Q: The target is 2-iminobutanoate/2-iminopropanoate deaminase from Halobacteria, or possibly one domain of it: MTGRDTPTDRETEISVDGTLSEESRRQRDGGDNIGAFGMRTGESDLVFFQGILPEINGDVKGSAPIDEQIEMCLDRLELMLENCNASLDSVMKVEIQLADTDRAEAVDRAYESRFDDVAFPPRTVVGVCSLPGGADVQLDVIAAEE

The starting design is a 90-residue minibinder: GITILDKNVIIRPIEVEGQPVLRMHASVPEEEQELLMKAIGKINVTVVYNAFKSLGIEEVSVRLTYDEKTDILVLRFRDNDGKPRKIIHR

This is the structural model for those sequences.
């Protein structure tokens, strides 16, 4: 902290209110990645991806069938992981946000198929009132850099 | 278990495929892992990214505090001029 000429040295505050739905949440745990994260008692680099929508060329494809929407989300996820020196193997947690939780089975099938060759990361599924662009599905992901 | 997390972390706002992303460097002992994952799950990436970009921050040491009983997350850091800043997630 360097000395300053300012009349006051007051902390500037930005507040973020909780915005997630109050609707019911259902959690399913696959704890396969917990060991890898916990075994790194030294330095850990984490990357946070929020708001992965089913987009092509910047357009949210909310009118596409949900199984196509989740495939778009997963394609984008893999590309973003590659750009961060991460992979599906290093995903630590996935939150799947659905505008309609009755459609979870279709999303689960595509998700499980994409992770078929790797350890299955912990996952939660959350119902939300709506998603940007009229999307049916959105992903929030935390991954470790390799 | 622990109900209060208080860690010093390094956060970098980065952009990947046009999307705001945060990269965080942290030490994580086993007993704090679940609480850390809960705390970082509250982070609004867009808000934090935009705040850091508007302040010209490319990398910053952040004191991250999370109280599980109140579900309040606070990020405290100093900007490039040394001015204290705080982002609160309630």
């Amino acid at each position: 902290m360097t000395g300053r000429d300012t009349p006051t040295d007051r902390e500037t505050e930005i507040s973020v209110d909780g915005t997630l739905s109050e609707e019911s949440r259902r959690q399913r745990d696959g704890g396969d990645n917990i060991g890898a994260f916990g075994m790194r008692t030294g330095e850990s680099d984490l990357v946070f991806f929020q708001g992965i929508l089913p987009e092509i060329n910047g357009d949210v494809k909310g009118s596409a069938p949900i199984d196509e929407q989740i495939e778009m989300c997963l394609d984008r996820l893999e590309l973003m992981l590659e750009n961060c020196n991460a992979s599906l193997d290093s995903v630590m947690k996935v939150e799947i946000q659905l505008a309609d939780t009755d459609r979870a089975e279709a999303v689960d099938r595509a998700y499980e198929s994409r992770f078929d060759d790797v350890a299955f990361p912990p996952r939660t599924v959350v119902g939300v009132c709506s998603l940007p662009g009229g999307a049916d599905v959105q992903l929030d992901v935390i991954a470790a850099e390799e | 278990g622990i109900t209060i997390l208080d860690k010093n972390v390094i956060i970098r706002p980065i952009e990947v495929e046009g999307q705001p992303v945060l990269r965080m460097h942290a030490s994580v002992p086993e007993e704090e892992q679940e609480l850390l994952m809960k705390a970082i799950g509250k982070i609004n990436v867009t808000v934090v990214y935009n705040a850091f970009k508007s302040l010209g921050i490319e990398e910053v040491s952040v004191r991250l505090t999370y109280d599980e009983k109140t579900d309040i997350l606070v990020l405290r850091f100093r900007d490039n001029d040394g001015k204290p800043r705080k982002i609160i997630h309630r």

Where does it sit on the target?

A: Every structure and change in binding here is computed, not measured. Two binder strands pair with the target through backbone hydrogen bonds. Strand 2 runs along target L46 and F48, while strand 5 and the chain's end follow target T12, I14, V16 and G18. Binder helix 1 lies against target F48, M92, K93 and I142, and helix 2 reaches target V16 and Q50.

Q: Assess whether changing the binder by M37->I/V47->K/I88->L damages binding.

A: It does; predicted binding suffers badly. Binder M37 originally rests against target M92, K93 and I142, binder V47 against target V16, and binder I88 against target E13. The variant cannot be placed reliably. A charge beside the target's nonpolar V16 may be costly, but the three changes cannot be separated.

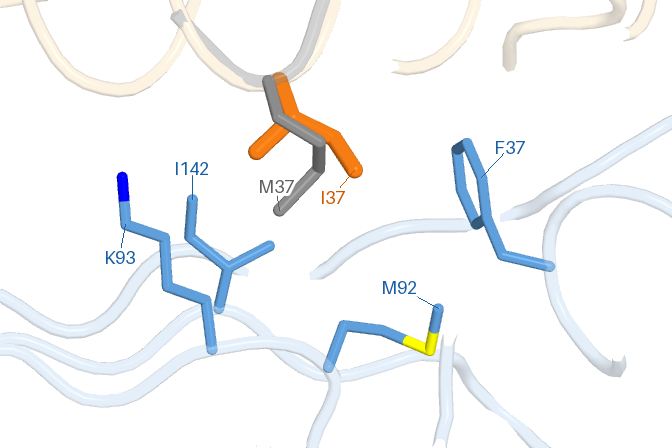
M37->I overlaid on the earlier pose near target F37, M92, K93 and I142, with the old side chain gray, the new one orange and target residues blue. Here and below, any dashes link polar atoms that lie close in one sampled model; the text counts only contacts that most of the models share.

Q: R23->M/Q33->M/I88->Y: good idea or bad idea for binding?

A: Bad idea; predicted binding drops sharply, and no dependable pose emerges. Binder R23 forms a salt bridge with target E145, which neutral methionine cannot keep. Altering Q33 beside target F37 and putting a bulky ring beside target E13 could also contribute.

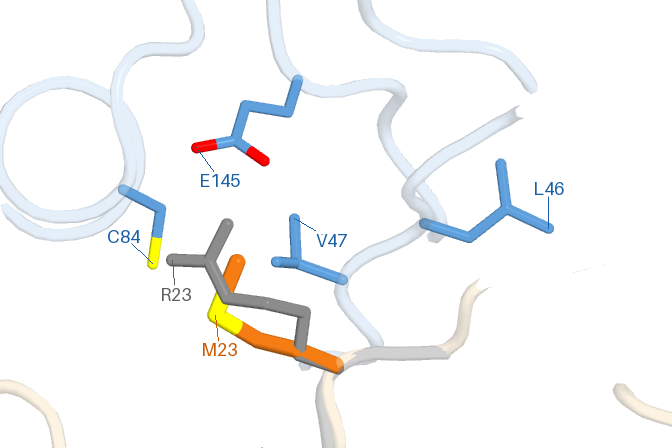
R23->M overlaid on the earlier pose, with target L46, V47, C84 and E145.

Q: Evaluate V28->L/A51->I/R90->L against the running best.

A: It probably underperforms by a wide margin, and its placement is uncertain. Binder V28 only grazes target T41 and G42, as binder A51 does target I14. Binder R90 pairs with target E13, so losing its charge is one plausible cost.

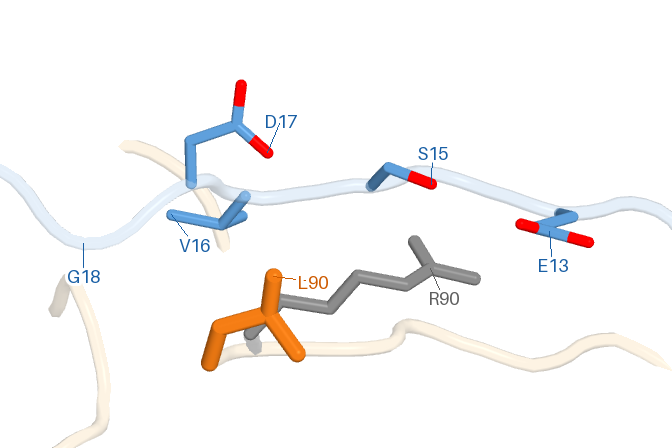
R90->L overlaid on the earlier pose, with target E13, V16 and G18.

Q: Does M24->Y/N44->S/I88->L disrupt association with the target?

A: Yes, modelled association is severely disrupted, leaving no trustworthy new contacts. Binder M24 pairs its backbone with target L46 and lies against target F48, where a rigid tyrosine may fit less easily. The other changes alter side chains touching target V16 and E13.

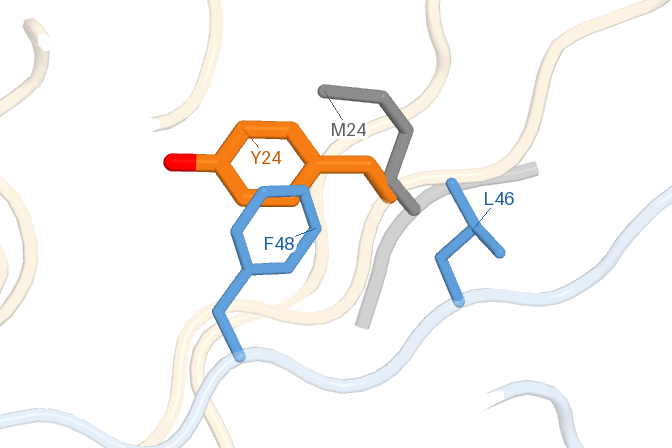
M24->Y overlaid on the earlier pose, with target L46 and F48.

Q: How would you describe the impact of M37->R/I43->M/D81->E?

A: Strongly negative, most likely, with no settled pose. Arginine at binder 37 would bring positive charge toward target K93 and nonpolar M92 and I142, a plausible mismatch. Binder I43 bonds to target Q50 through its backbone, and binder D81 has no lasting contact.

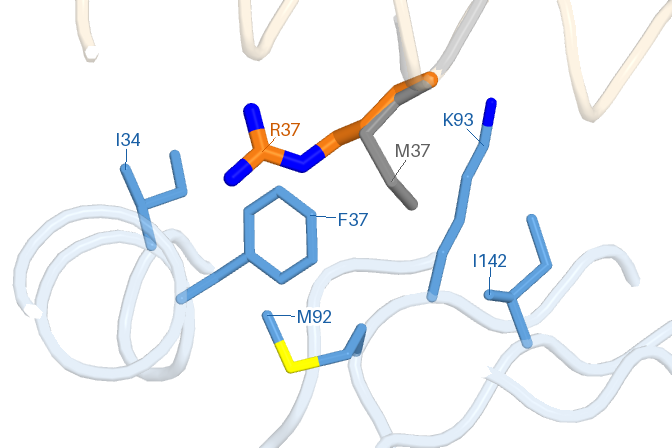
M37->R overlaid on the earlier pose, with target M92, K93 and I142.

Q: Is M37->G/N44->G/R76->P a poorer binder than the running best?

A: Yes, it is predicted to be far poorer and cannot be positioned with confidence. The glycines remove side chains that meet target M92, K93, I142 and V16. Binder R76 hardly reaches target E11, but proline there could distort strand 4.

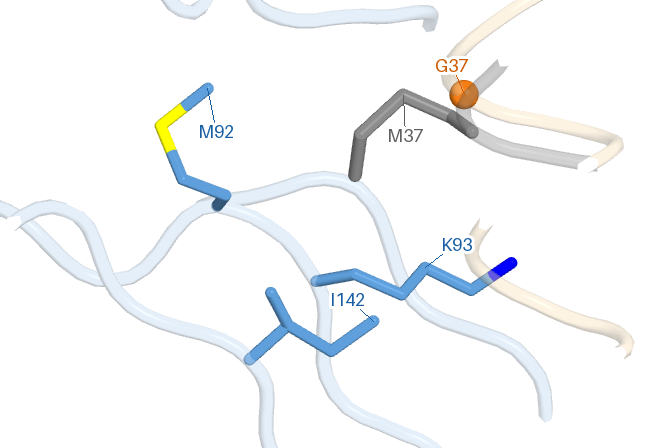
M37->G with target M92, K93 and I142.

Q: Assess whether R78->M/R90->K damages binding.

A: It does; computed binding suffers greatly, and the pose is unresolved. Binder R78 has no steady partner on the target, and lysine keeps the charge that R90 offers target E13. The contacts don't explain so large a loss.

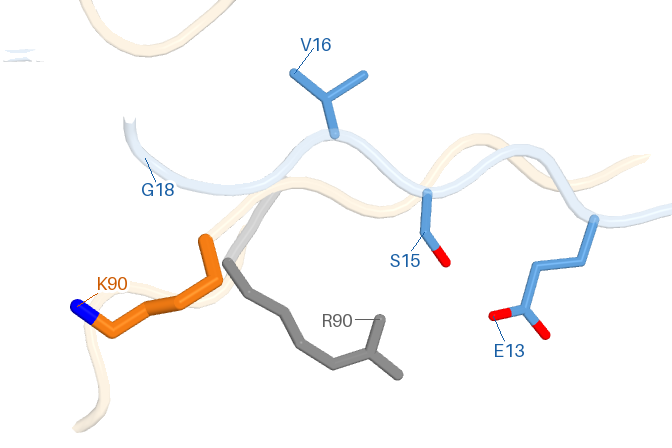
R90->K overlaid on the earlier pose, with target E13, S15, V16 and G18.

Q: What about V21->M/V47->F/R78->I, good idea or bad?

A: Bad idea; expected affinity falls steeply, so the start remains the running best. Binder V21 touches target F49, binder V47 touches target V16, and binder R78 makes no lasting contact. Enlarging the valines may crowd the interface, though there is no reliable pose to check.

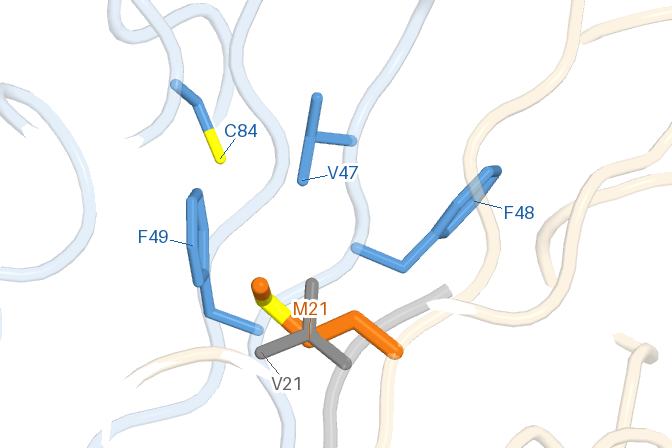
V21->M with target V47, F48, F49 and C84.

Q: Evaluate how Q19->I/H25->N/R85->H compares with the running best.

A: It probably outperforms it by a wide margin, and all three changes carry forward. Binder I19 gives up hydrogen bonds to target Q50 and R76, lying against target I52 and M80. Binder N25 keeps a hydrogen bond to target D45 but lets go of target E43. Binder H85 still touches target T12, without the old hydrogen bond.

Elsewhere, binder L36 and M37 gain target M39, and binder V45 gains target F48, while some contacts lapse, including binder R90's salt bridge. Better seating of the helices might explain the gain, but this design singles out no one change.

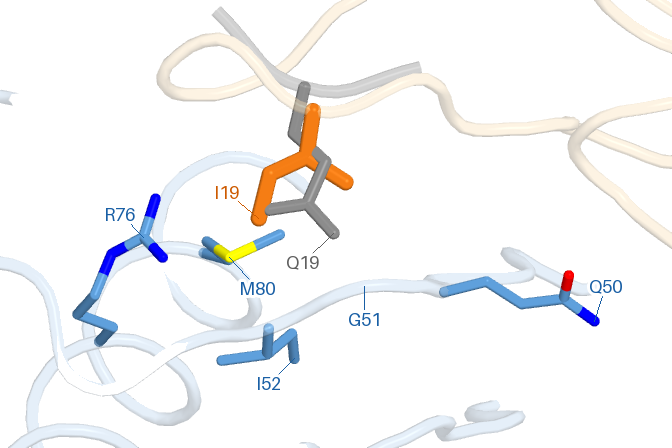
Q19->I with target Q50, G51, I52, R76 and M80.

Q: Does R23->M/I40->N disrupt association?

A: Yes, predicted association is badly disrupted, with no credible pose. Binder R23 forms salt bridges with target D45 and E145 in the running best, and binder I40 sits against target F48 and I142. Removing the charge and putting a polar amide on that hydrophobic patch could each hurt.

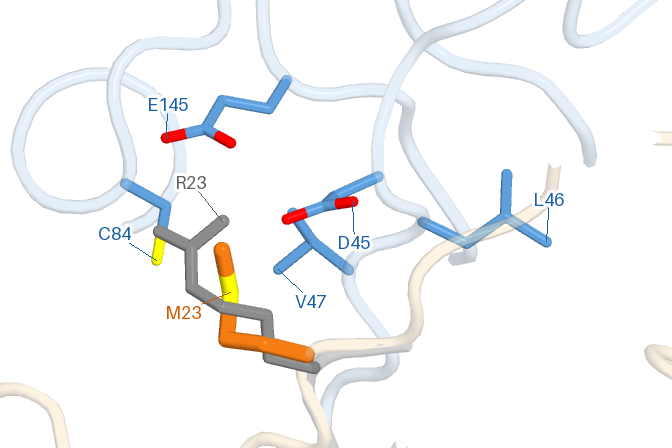
R23->M with target D45, V47 and E145.

Q: What is the impact of R23->Y/S27->H/V45->Q on binding?

A: Very negative, most likely, and the new contacts are uncertain. Tyrosine cannot replace arginine's salt bridges to target D45 and E145. Glutamine adds polarity where binder V45 meets target F48 and Q50, another possible cost, whereas binder S27 only brushes target G42.

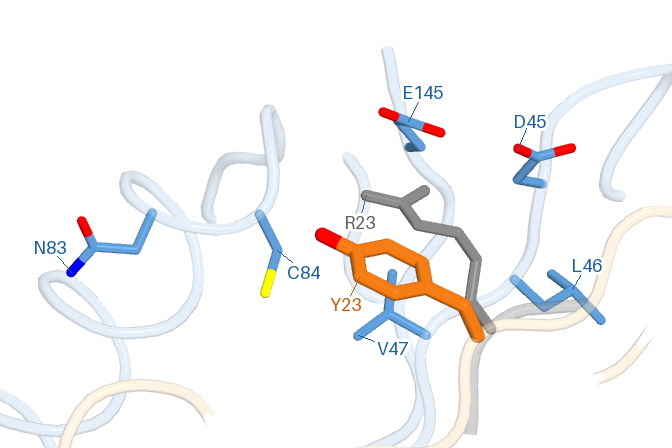
R23->Y with target D45, V47 and E145.

Q: Is H85->N/K86->R/H89->F a poorer binder than the running best?

A: Yes, a poorer one in the prediction. Binder N85 loses most of histidine's contact with target T12. Binder R86 forms salt bridges with both target E11 and E13, and binder F89 stays against target V16. However, binder N44 loses target V16, and binder R76 loses its bridge to target E11. These losses may outweigh the added charge pairing.

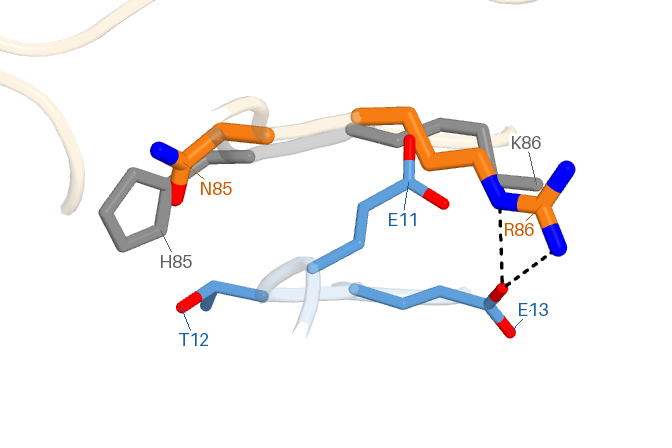
K86->R and H85->N with target E11, T12 and E13.

Q: Assess whether V21->A/G41->T damages binding.

A: It doesn't; predicted binding improves, and this becomes the running best. Binder A21 still touches target F49, while binder T41 rests on target K93, which glycine scarcely reaches. Binder V16 gains target F49 and C84, and binder M37 gains target K93. A smaller side chain may let the strands settle while threonine fills a gap, but either change could be responsible.

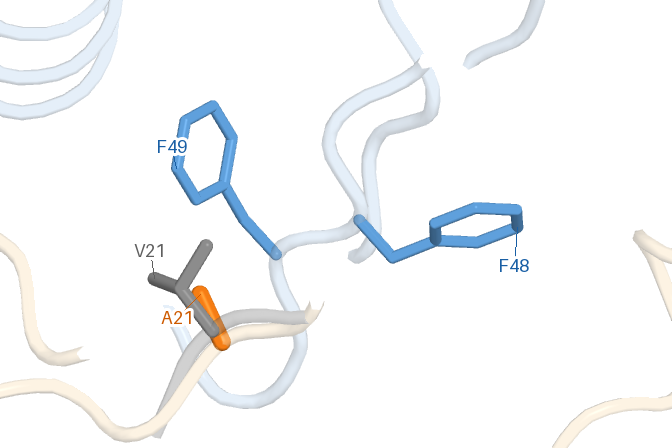
V21->A with target F48 and F49.

Q: H85->R/I88->V: good idea or bad idea?

A: Neither, really. Modelled binding holds steady, and the running best stays. Binder 85 still touches target T12, and binder V88 keeps isoleucine's contact with target E13 and its backbone bonds to target I14 and V16. Both isoleucine and valine are beta-branched and suit a strand, which may explain the tolerance.

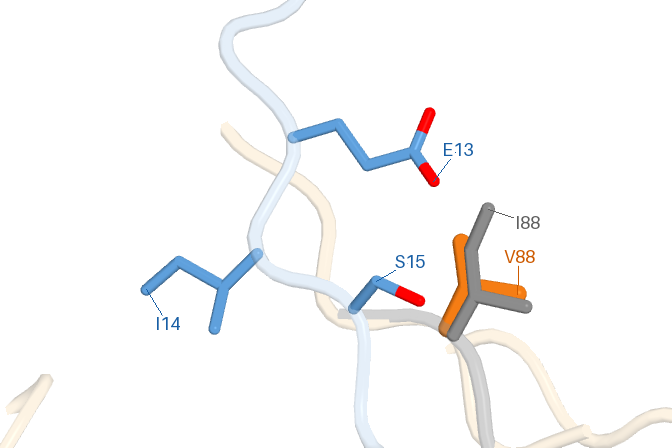
I88->V with target E13, I14 and S15.

Q: Evaluate P20->V/R23->G/P84->T against the running best.

A: It probably falls far short. Binder V20 gains backbone bonding to target Q50, but binder G23 loses the salt bridges to target D45 and E145. Binder T84 keeps its backbone bond to target T12 while losing proline's contacts with target D9 and E11. Binder R12 takes over arginine 23's acidic partners, apparently without making up for the losses.

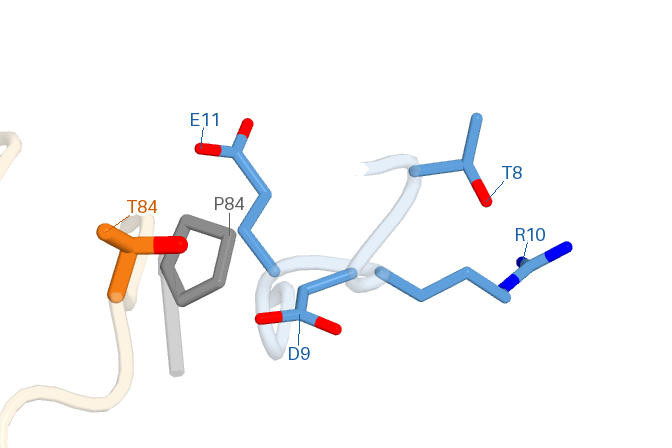
P84->T with target T8, D9, R10 and E11.

Q: Does R23->Y/M24->I/I40->M disrupt association?

A: Yes, computed association is heavily disrupted, and no clear pose remains. The charge facing target D45 and E145 disappears again. Binder M24 and I40 both touch target F48, so reshaping them could also spoil the fit, even with hydrophobic replacements.

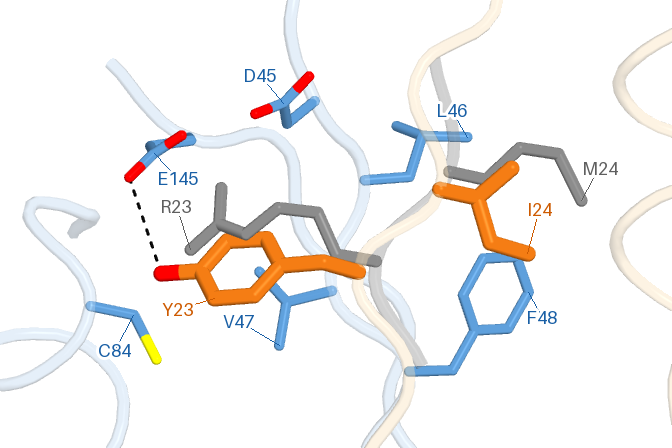
R23->Y and M24->I with target D45, L46, F48 and E145.

Q: How would you describe the impact of A51->M/I88->M/R90->L?

A: Strongly negative, most likely. The pose shifts, and none of the new residues holds a target contact. Binder 88 and 90 lose their backbone bonds to target I14, V16 and G18, and binder 51 loses its light touch on target I14. This suggests that side chains can unsettle even a pairing made through the backbone.

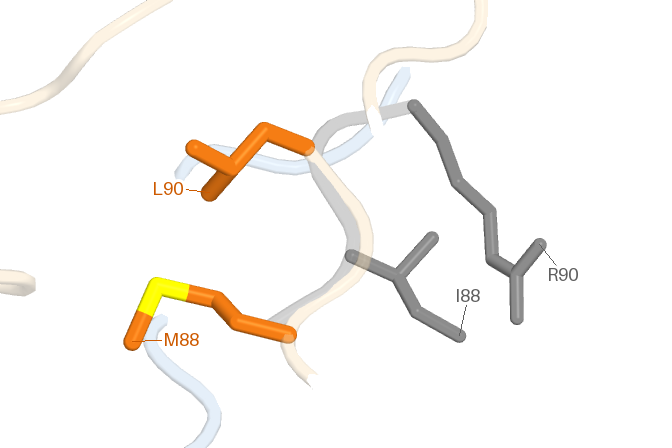
I88->M and R90->L, with the old binder overlaid on the new pose and no target residue near enough to draw.

Q: Is I19->Q/H85->R/I88->V a poorer binder than the running best?

A: No, it is predicted to be better, and all three changes are kept. Binder Q19 gives up contact with target I52, stays against target M80, and hydrogen-bonds to target R76 and the backbone of target Q50 and G51. Binder 85 and 88 keep their contacts. Since those two changes alone make little difference, the gain points to glutamine, probably through its amide's hydrogen bonds. The earlier gain with Q19->I may therefore have come from its companions.

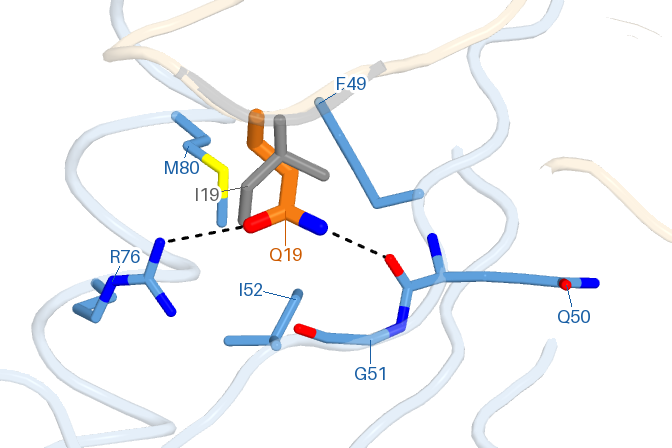
I19->Q with target Q50, G51, I52, R76 and M80.

Q: Assess whether R23->P/M24->I/S27->N damages binding.

A: It does; expected binding suffers severely, without a dependable pose. Proline removes the salt bridge to target E145 and could distort strand 2 just where binder M24 pairs with target L46 and touches target F48. Isoleucine may fit differently there too, while binder S27 only skims target G42.

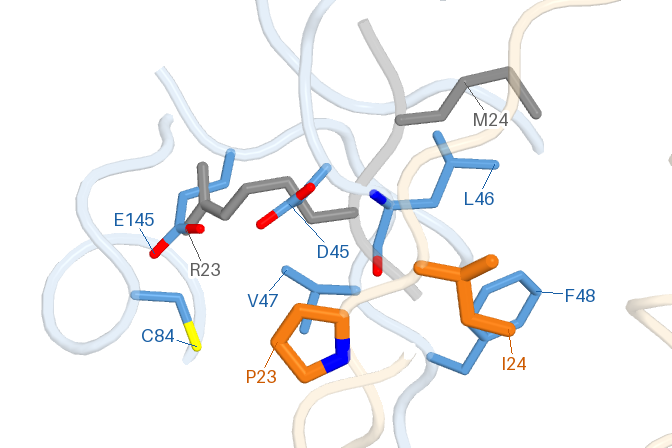
R23->P and M24->I with target D45, L46, F48 and E145.

Q: Which design is best overall?

A: The one produced by I19->Q/H85->R/I88->V: GITILDKNVIIRPIEVEGQPALRMNASVPEEEQELLMKAITKINVTVVYNAFKSLGIEEVSVRLTYDEKTDILVLRFRDNDGKPRKIVHR

Its net changes from the start are V21->A/H25->N/G41->T/I88->V, since positions 19 and 85 return to their original residues. It is predicted to bind far better than the start, with a confidently modelled interface.

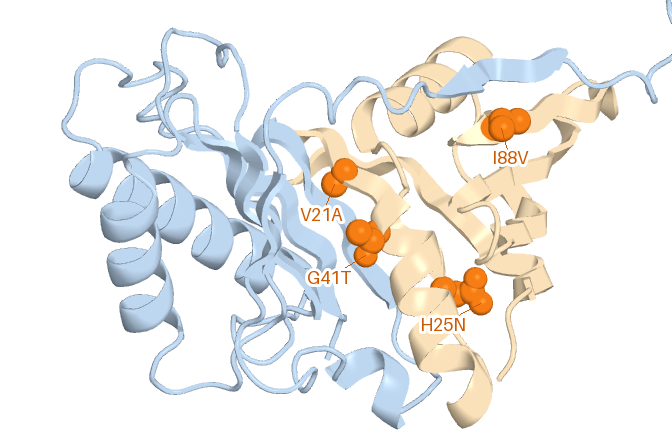
The final complex, with the target pale blue, the binder pale orange and side chains that differ from the start as orange spheres.

Q: What does this target want from a binder?

A: The predictions favor two paired strands: binder 22 and 24 along target F48 and L46, and binder 84 to 90 along target T12 to G18. Valine or isoleucine serves at binder 88. Positive side chains meet the target's acids, with binder R23 near target D45 and E145, and binder R76, K86 and R90 near target E11 and E13.

They also favor hydrophobic cover for target F48 from binder L22, M24, I40 and V45, with binder M37 against target M92 and K93. Glutamine suits binder 19, beside target Q50, G51 and R76. Alanine at binder 21 and threonine at 41 are favored as a pair, and binder N25 belongs to the largest gain without being tested alone.

The predictions argue against removing binder R23's charge, making the hydrophobic contacts polar or charged, introducing proline into strands, and replacing binder M37 or R90. Those warnings come from combined changes, so the cost of each alone remains an inference.